The target is the phosphohistidine phosphatase SixA from Gammaproteobacteria.

Target sequence: MRIFVMRHGQAQSIAPSDLSRELTSDGQDEAEIMAKKLVDQKQHFDAIFVSPYVRAQQTAKIVKNILSTATTLTTLEFITPEDSAKQMHNYIDVAFIDNPQANVLIVSHMPLVCYLVEEFTCGQHAPLFETASIAVIDYDISAAKGQLISHTAPTSF

Starting minibinder sequence: MIYKLVDRKFAYVKPSKRYLLTYTFRNSRGEEVVVLAVEKTEEDVMKESQRLIEEYSKRYNLEQ

Predicted structure:
């Protein structure tokens, strides 16, 4: 399967709560840049997982809309900034045991996105993420092992 | 908007030696939320899943 790990776009620094912090206009532009690159690659997702935080939800909605996909957004309460990458690893292995060729997008936060890449690559990679950047992992669910294929940022375009 | 239960999965994960229980809820717009419980015993995963469903019900209108 292929796992796409995406950090949310740039968010405002001031809001009623951290949960409610929204994307800036620059953060929206970053997400659009990355979504258009996914369209150019003819990328399709069988699932889109997203944190409950507003900035992640907004990022995922931009990607979904630009891809023009019917794929649902699935909110996971366990992919917030301070959550465990191991819990997400366990979820993926159970959820996709019967669809090992699935393409999935995970929209989350630093530092978790760094640890997600580490978890799925057996400790080989723990990259820092710019806002809206995407790491792509070729993950063998039967072997519980993955390889980092790419890690691209909106500043690369 | 009401989230209806659309999937339930129960599994034992051998590498972690943990039981997983997931409940997937979907609303009329097709948006989904997932409750995930992970515990060492079947009894504890059942208890944790019910606690989490109650907690999620504070933020989501889950059909119970």
């Amino acid at each position: 399967m292929r796992i796409f790990v995406m950090r949310h776009g740039q968010a405002q620094s001031i809001a009623p709560s951290d949960l409610s912090r929204e994307l800036t206009s620059d953060g929206q532009d970053e997400a659009e840049i990355m979504a258009k690159k996914l369209v150019d690659q003819k990328q399709h997702f069988d699932a889109i997982f997203v944190s409950p935080y507003v900035r992640a939800q907004q990022t995922a909605k931009i990607v979904k809309n630009i891809l023009s996909t019917a794929t649902t957004l699935t909110t996971l309460e366990f992919i917030t900034p301070e959550d465990s990458a191991k819990q997400m690893h366990n979820y993926i292995d159970v959820a996709f045991i019967d669809n090992p060729q699935a393409n999935v997008l995970i929209v989350s936060h630093m530092p978790l996105v760094c640890y997600l890449v580490e978890e799925f690559t057996c400790g080989q990679h723990a990259p820092l993420f710019e806002t809206a950047s995407i790491a792509v992992i070729d993950y063998d669910i039967s072997a519980a092992k993955g390889q980092l294929i790419s890690h691209t940022a909106p500043t690369s375009f | 908007m009401i989230y209806k239960l659309v999937d339930r999965k129960f599994a034992y994960v051998k590498p972690s030696k943990r039981y997983l229980l997931t409940y997937t809820f979907r609303n009329s717009r097709g948006e989904e939320v997932v409750v995930l419980a992970v515990e060492k015993t079947e009894e504890d995963v059942m208890k944790e899943s019910q606690r989490l469903i109650e907690e999620y019900s504070k933020r989501y209108n889950l059909e119970q």

All structures and binding outcomes here come from prediction, and none is measured.

## Mutant 1: L36Y

Leu36, on the binder's third strand, rests against the target's Phe78 and Gln87. With L36Y, the binder is predicted to be far looser than the running best, which is the starting design. The mutant cannot be placed reliably on the target, so its contacts are unknown. A rigid aromatic ring may be too bulky for the space that leucine fills.

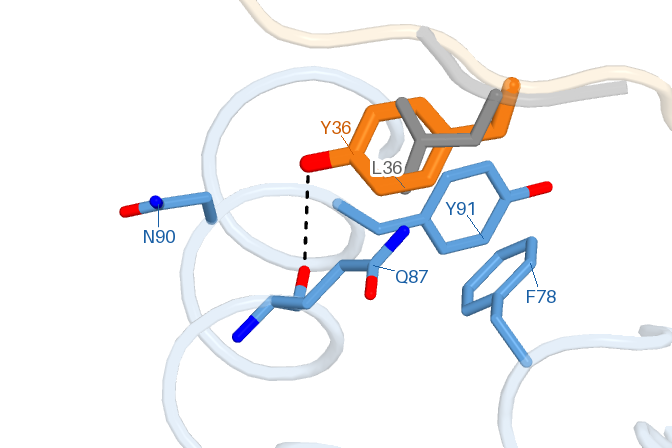
L36Y, with the old side chain in gray, the new one in orange, and target Phe78, Gln87, Asn90 and Tyr91 in blue. These views use one predicted model apiece and draw its polar contacts as dashes; some don't hold up in repeat predictions, and the text doesn't count them.

## Mutant 2: L36A

L36A trims the same leucine, beside target Phe78 and Gln87, to a methyl group. Following this mutation, the binder is expected to hold the target less tightly. Alanine still touches Phe78, and its backbone hydrogen-bonds to Gln87, but binder Leu20 and Val34 lose their packing against target Asn90 and Tyr91, respectively. Leucine's bulk probably helps seat this whole part of the sheet.

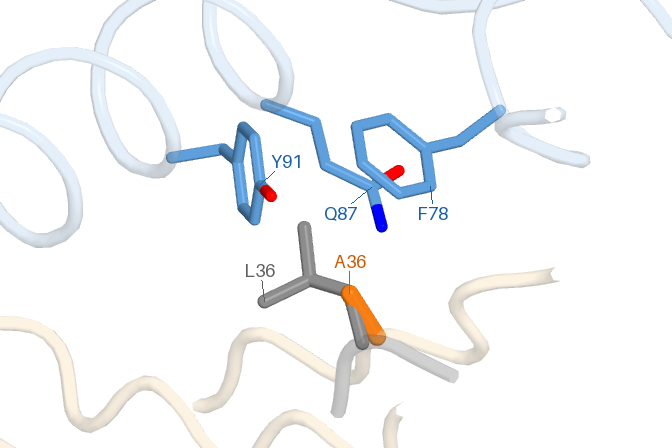
L36A beside target Phe78, Gln87 and Tyr91.

## Mutant 3: E31L

E31L puts a hydrophobic residue in place of a third-strand glutamate that only grazes target Leu73. In terms of predicted binding, the mutant is inferior to the running best. The leucine merely brushes target Thr72 and Leu73, and these contacts do not explain the decline.

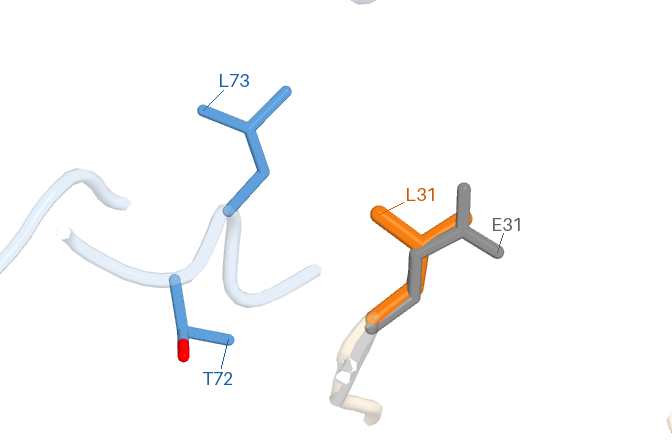
E31L beside target Thr72 and Leu73.

## Mutant 4: L36I

L36I exchanges the leucine against target Phe78 and Gln87 for its isomer. The model suggests that this leaves affinity much lower than before. Isoleucine keeps both contacts and adds target Tyr91, so no missing partner accounts for the loss. Shape may be responsible, since isoleucine branches at the beta carbon and carries its bulk closer to the backbone.

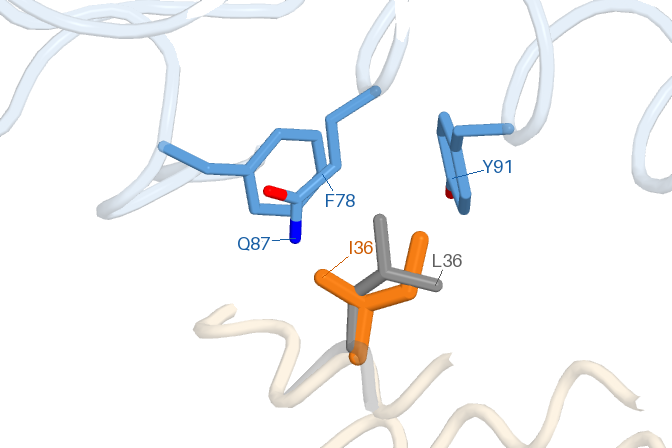
L36I with target Phe78, Gln87 and Tyr91.

## Mutant 5: E32I

Binder Glu32, on the third strand, pairs its backbone with those of target Leu73 and Thr75, and both touches and hydrogen-bonds to target Thr74. E32I gives a computed binder that is looser than the running best. Isoleucine keeps the Thr74 packing and the Thr75 pairing but loses the hydrogen bonds to Leu73 and Thr74. A branched hydrophobic side chain seems to disturb this end of the strand pairing.

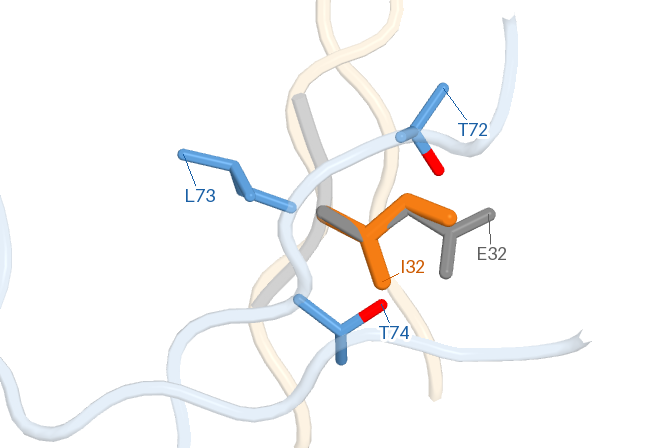
E32I alongside target Thr72, Leu73 and Thr74.

## Mutant 6: V33T

V33T swaps a methyl for a hydroxyl on a third-strand valine that scarcely reaches target Thr75. After this change, the binder is predicted to bind more tightly, and the mutant becomes the running best.

The threonine lies against target Thr75 and Glu77. Binder Val34 gains a backbone pairing with Glu77, while binder Val13 touches target Asn90 and binder Ser16 hydrogen-bonds to it. In exchange, binder Glu32 lets go of target Leu73 and Thr74. Threonine plausibly keeps valine's preference for a strand while better suiting these polar neighbors.

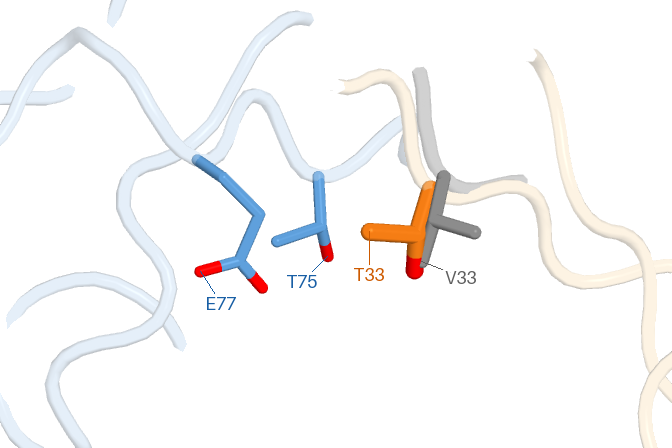
V33T with target Thr75 and Glu77.

## Mutant 7: T22A

Thr22, on the binder's second strand, sits against target Tyr91. For modelled binding, T22A is superior to the running best, and it is carried forward with V33T.

Alanine keeps the Tyr91 contact. Binder Lys9 now reaches target Ala95, and binder Glu32 regains its hydrogen bonds to target Leu73 and Thr74, although the packing just gained by binder Val13 and Thr33 disappears. A small nonpolar side chain may let the sheet settle more comfortably over the aromatic ring.

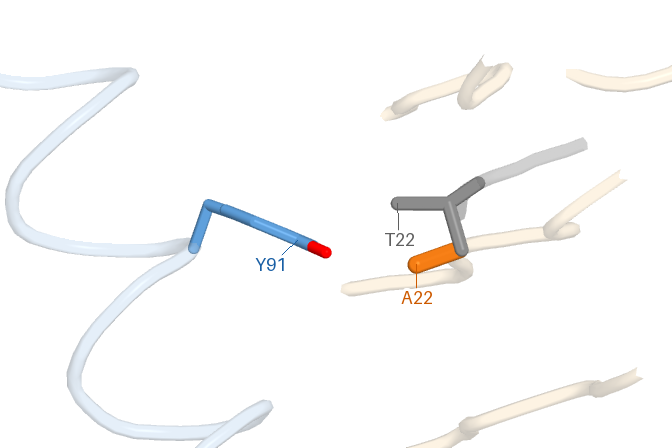
T22A next to target Tyr91.

## Mutant 8: Y19F

Y19F removes the hydroxyl from a second-strand tyrosine with no lasting target contact. The resulting binder is expected to bind less tightly. Phenylalanine does not engage the target either. Binder Val13 and Thr33 recover their packing, but binder Glu32 and Thr33 lose hydrogen bonds along target Leu73 to Thr75. The effect is presumably indirect, perhaps through the binder's own fold.

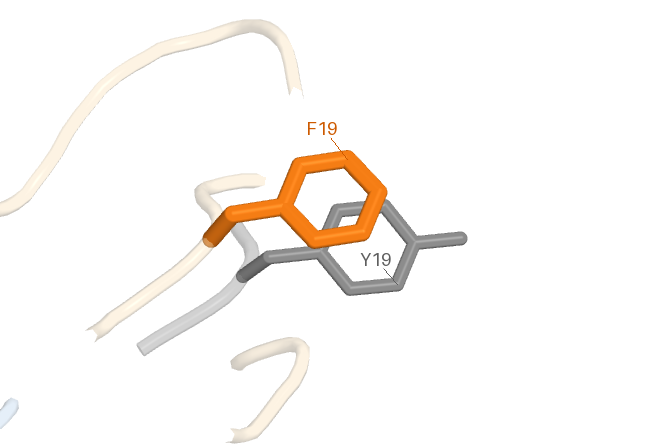
Y19F, with no target residue near enough to be drawn.

## Mutant 9: Y56R

Tyr56, on the binder's helix, leans on target Glu77. The model suggests that Y56R leaves affinity far lower than before. Arginine touches Glu77 but forms no salt bridge. Binder Val34 gains a backbone pairing with target Thr75, while binder Tyr60 and Val38 lose their packing against target Glu77 and Gln87, respectively. The tyrosine ring probably organizes this patch in a way that an opposite charge cannot replace.

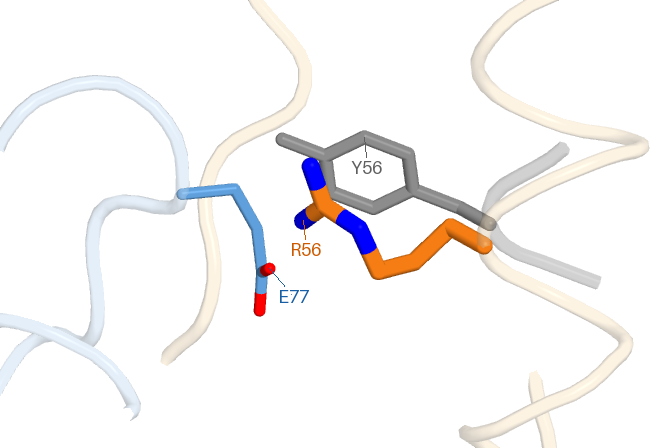
Y56R next to target Glu77.

## Mutant 10: K9I

Lys9, on the binder's first strand, lies across target Val94 and Ala95. With K9I, predicted binding is looser than in the running best. Isoleucine only skims Val94. The third strand also rearranges its contacts, gaining packing and a backbone bond but losing other hydrogen bonds to target Leu73, Thr74 and Thr75. Lysine's reach seems to matter more here than added hydrophobicity.

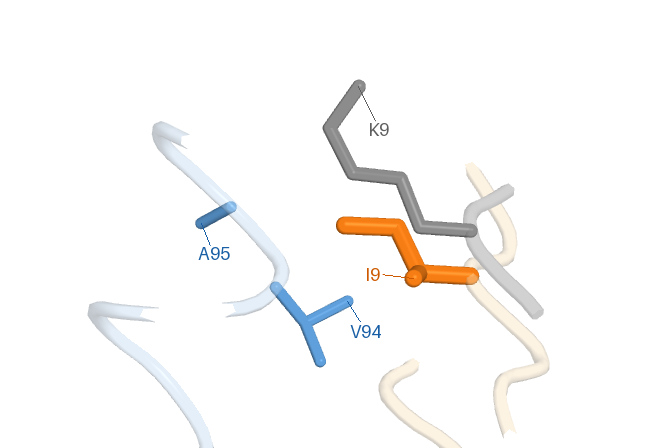
K9I with target Val94 and Ala95.

## Mutant 11: V13F

V13F enlarges a first-strand valine in faint contact with target Asn90 and Val94. Following this mutation, the binder is predicted to hold the target less tightly. The ring reaches target Asp93 and Ala144, and binder Leu36 picks up target Gln87. However, binder Ala11 and Val34 come away from target Val94 and Phe78, and binder Glu32 unpairs from target Leu73. The extra bulk may win peripheral contacts at the expense of central ones.

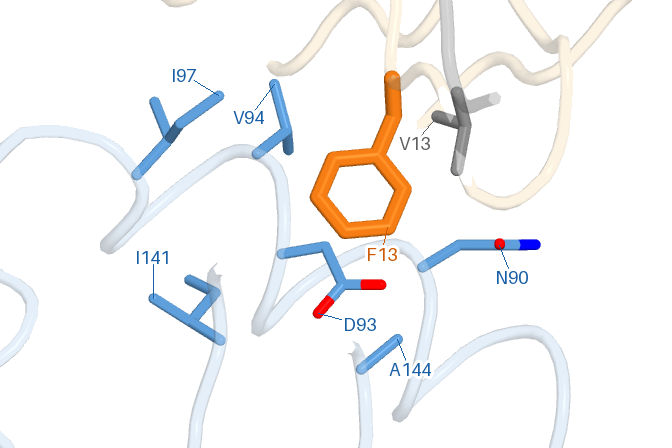
V13F among target Asn90, Asp93, Val94, Ile97, Ile141 and Ala144.

## Mutant 12: E31K

E31K reverses the charge of the third-strand glutamate that grazes target Leu73. In computed binding, this makes the binder inferior to the running best. Lysine finds no stable partner on the target, and the contacts offer little explanation. Since leucine also fares worse here, the negative charge may help, either at long range or within the binder.

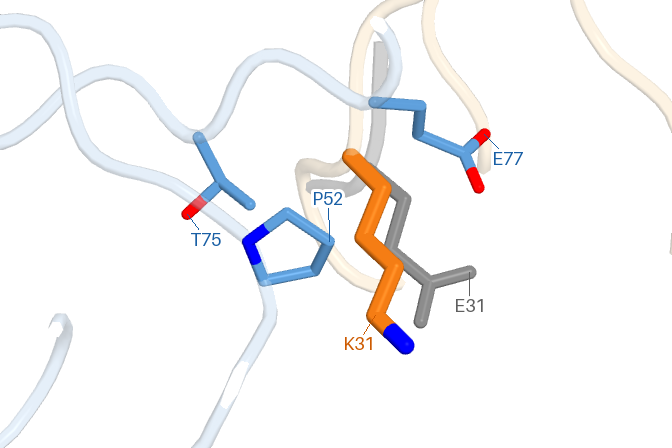
E31K, with the old binder laid onto the new pose, and target Pro52, Thr75 and Glu77.

## Mutant 13: L20K

Leu20, on the binder's second strand, covers target Asn90 and Val94. The model suggests that L20K leaves affinity about where it was, and the mutation is not kept.

Lysine preserves both contacts, hydrogen-bonds to Asn90 and forms a salt bridge with target Asp93. Binder Pro15 and Leu36 also gain packing, but binder Ala11, Glu32 and Val34 suffer the same losses as with V13F. The gains and losses appear to cancel.

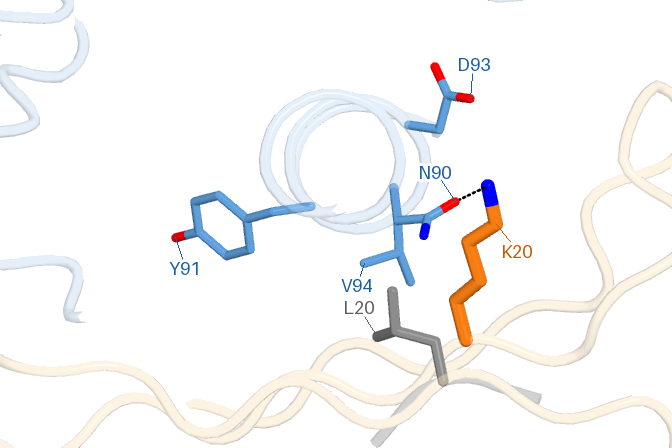
L20K with target Asn90, Tyr91, Asp93 and Val94.

## Mutant 14: E32S

E32S shortens the glutamate that hydrogen-bonds to target Thr74 and pairs with target Leu73 and Thr75. The binder is predicted to be roughly on par with the running best, so glutamate stays. Serine loses the Thr74 hydrogen bond but keeps that packing and both backbone pairings. The backbone of binder Gly30 now bonds to target Thr72, and binder Leu36 touches target Gln87. The carboxylate looks dispensable as long as the strands stay paired.

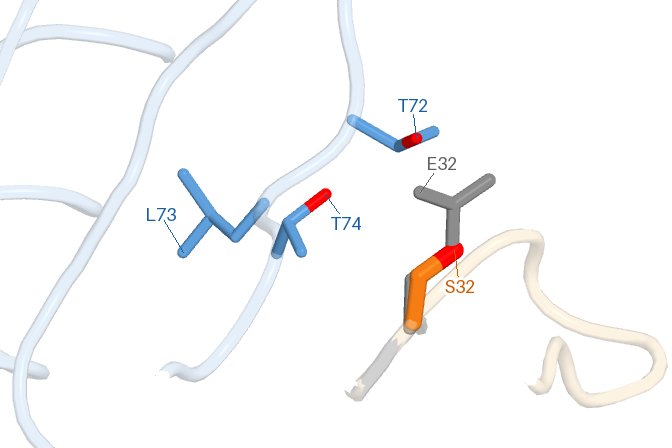
E32S alongside target Thr72, Leu73 and Thr74.

## Mutant 15: E32K

E32K reverses the charge of that same glutamate over target Thr74. With this mutation, the binder is expected to bind more tightly, and it becomes the running best.

Lysine pairs with target Leu73 and Thr75 through its backbone and rests on Thr74, while binder Gly30 and Leu36 gain the contacts seen with serine. Contacts alone therefore do not explain its advantage. Its long, unbranched chain may cover Thr74 better, or its charge may suit the surroundings.

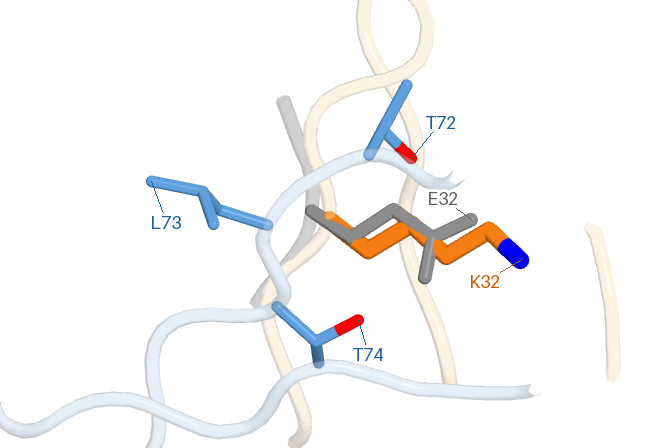
E32K alongside target Thr72, Leu73 and Thr74.

## Mutant 16: Y56H

Y56H puts a smaller, more polar ring in place of the helix tyrosine against target Glu77. In terms of modelled binding, the mutant is inferior to the running best. Histidine still touches Glu77, but binder Ser16 loses its hydrogen bond to target Asn90. Together with Y56R, this suggests that tyrosine's size and shape matter beyond simply reaching the glutamate.

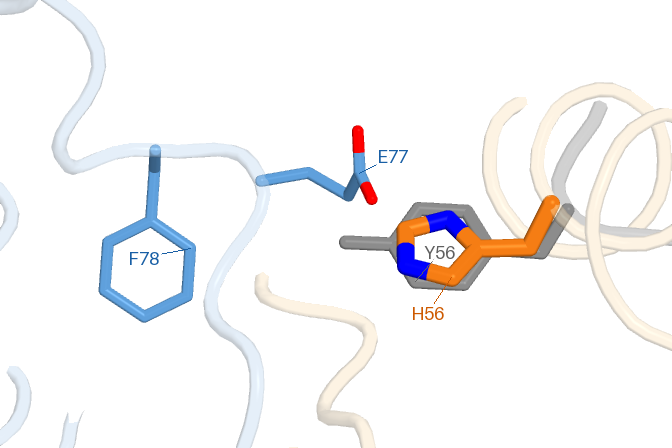
Y56H with target Glu77 and Phe78.

## Mutant 17: L36M

Binder Leu36 now nestles among target Phe78, Gln87 and Tyr91. According to the model, L36M leaves affinity about unchanged, and leucine is retained. Methionine touches the same residues. Unlike alanine, tyrosine and isoleucine, it is both similar to leucine in size and unbranched at the beta carbon, which probably explains why it is tolerated.

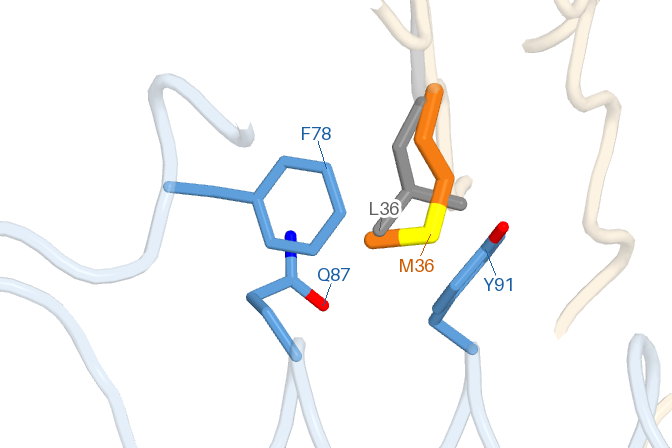
L36M among target Phe78, Gln87 and Tyr91.

## The resulting design

The overall best is mutant 15, which combines T22A, V33T and E32K. It is predicted to bind far better than the starting design, and its interface is modelled with confidence.

Final sequence: MIYKLVDRKFAYVKPSKRYLLAYTFRNSRGEKTVVLAVEKTEEDVMKESQRLIEEYSKRYNLEQ

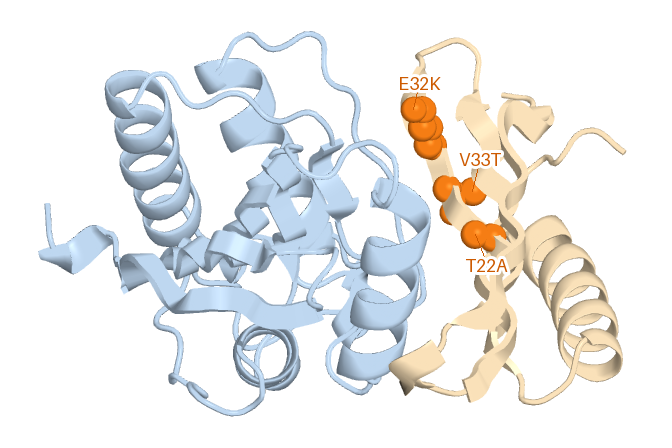
The whole final complex, with the target in pale blue, the binder in pale orange, and the T22A, V33T and E32K side chains as orange spheres.

## What this target wants

The predictions favor a binder strand hydrogen-bonded along target Thr72 to Thr75, with lysine at binder position 32 and threonine at 33. Next to it, target Leu76, Phe78 and Tyr91 take nonpolar packing from the binder's Val34, a small Ala22, and leucine or methionine at 36. Binder Lys9, Ala11, Ser16 and Leu20 meet the target helix around Asn90, Val94 and Ala95, with a long side chain preferred at 9 and lysine tolerated at 20. Target Glu77 is held by the ring of binder Tyr56, a salt bridge from binder Arg59 and a hydrogen bond from binder Tyr60.

On the binder, the predictions argue against tiny, aromatic or beta-branched residues at 36, isoleucine at 9 or 32, phenylalanine at 13, and arginine or histidine at 56. They also favor keeping binder Tyr19 and Glu31, although neither makes much contact with the target. New contacts toward target Asp93 and Ala144 bring no predicted benefit when they come with a loss of strand pairing and central hydrophobic packing.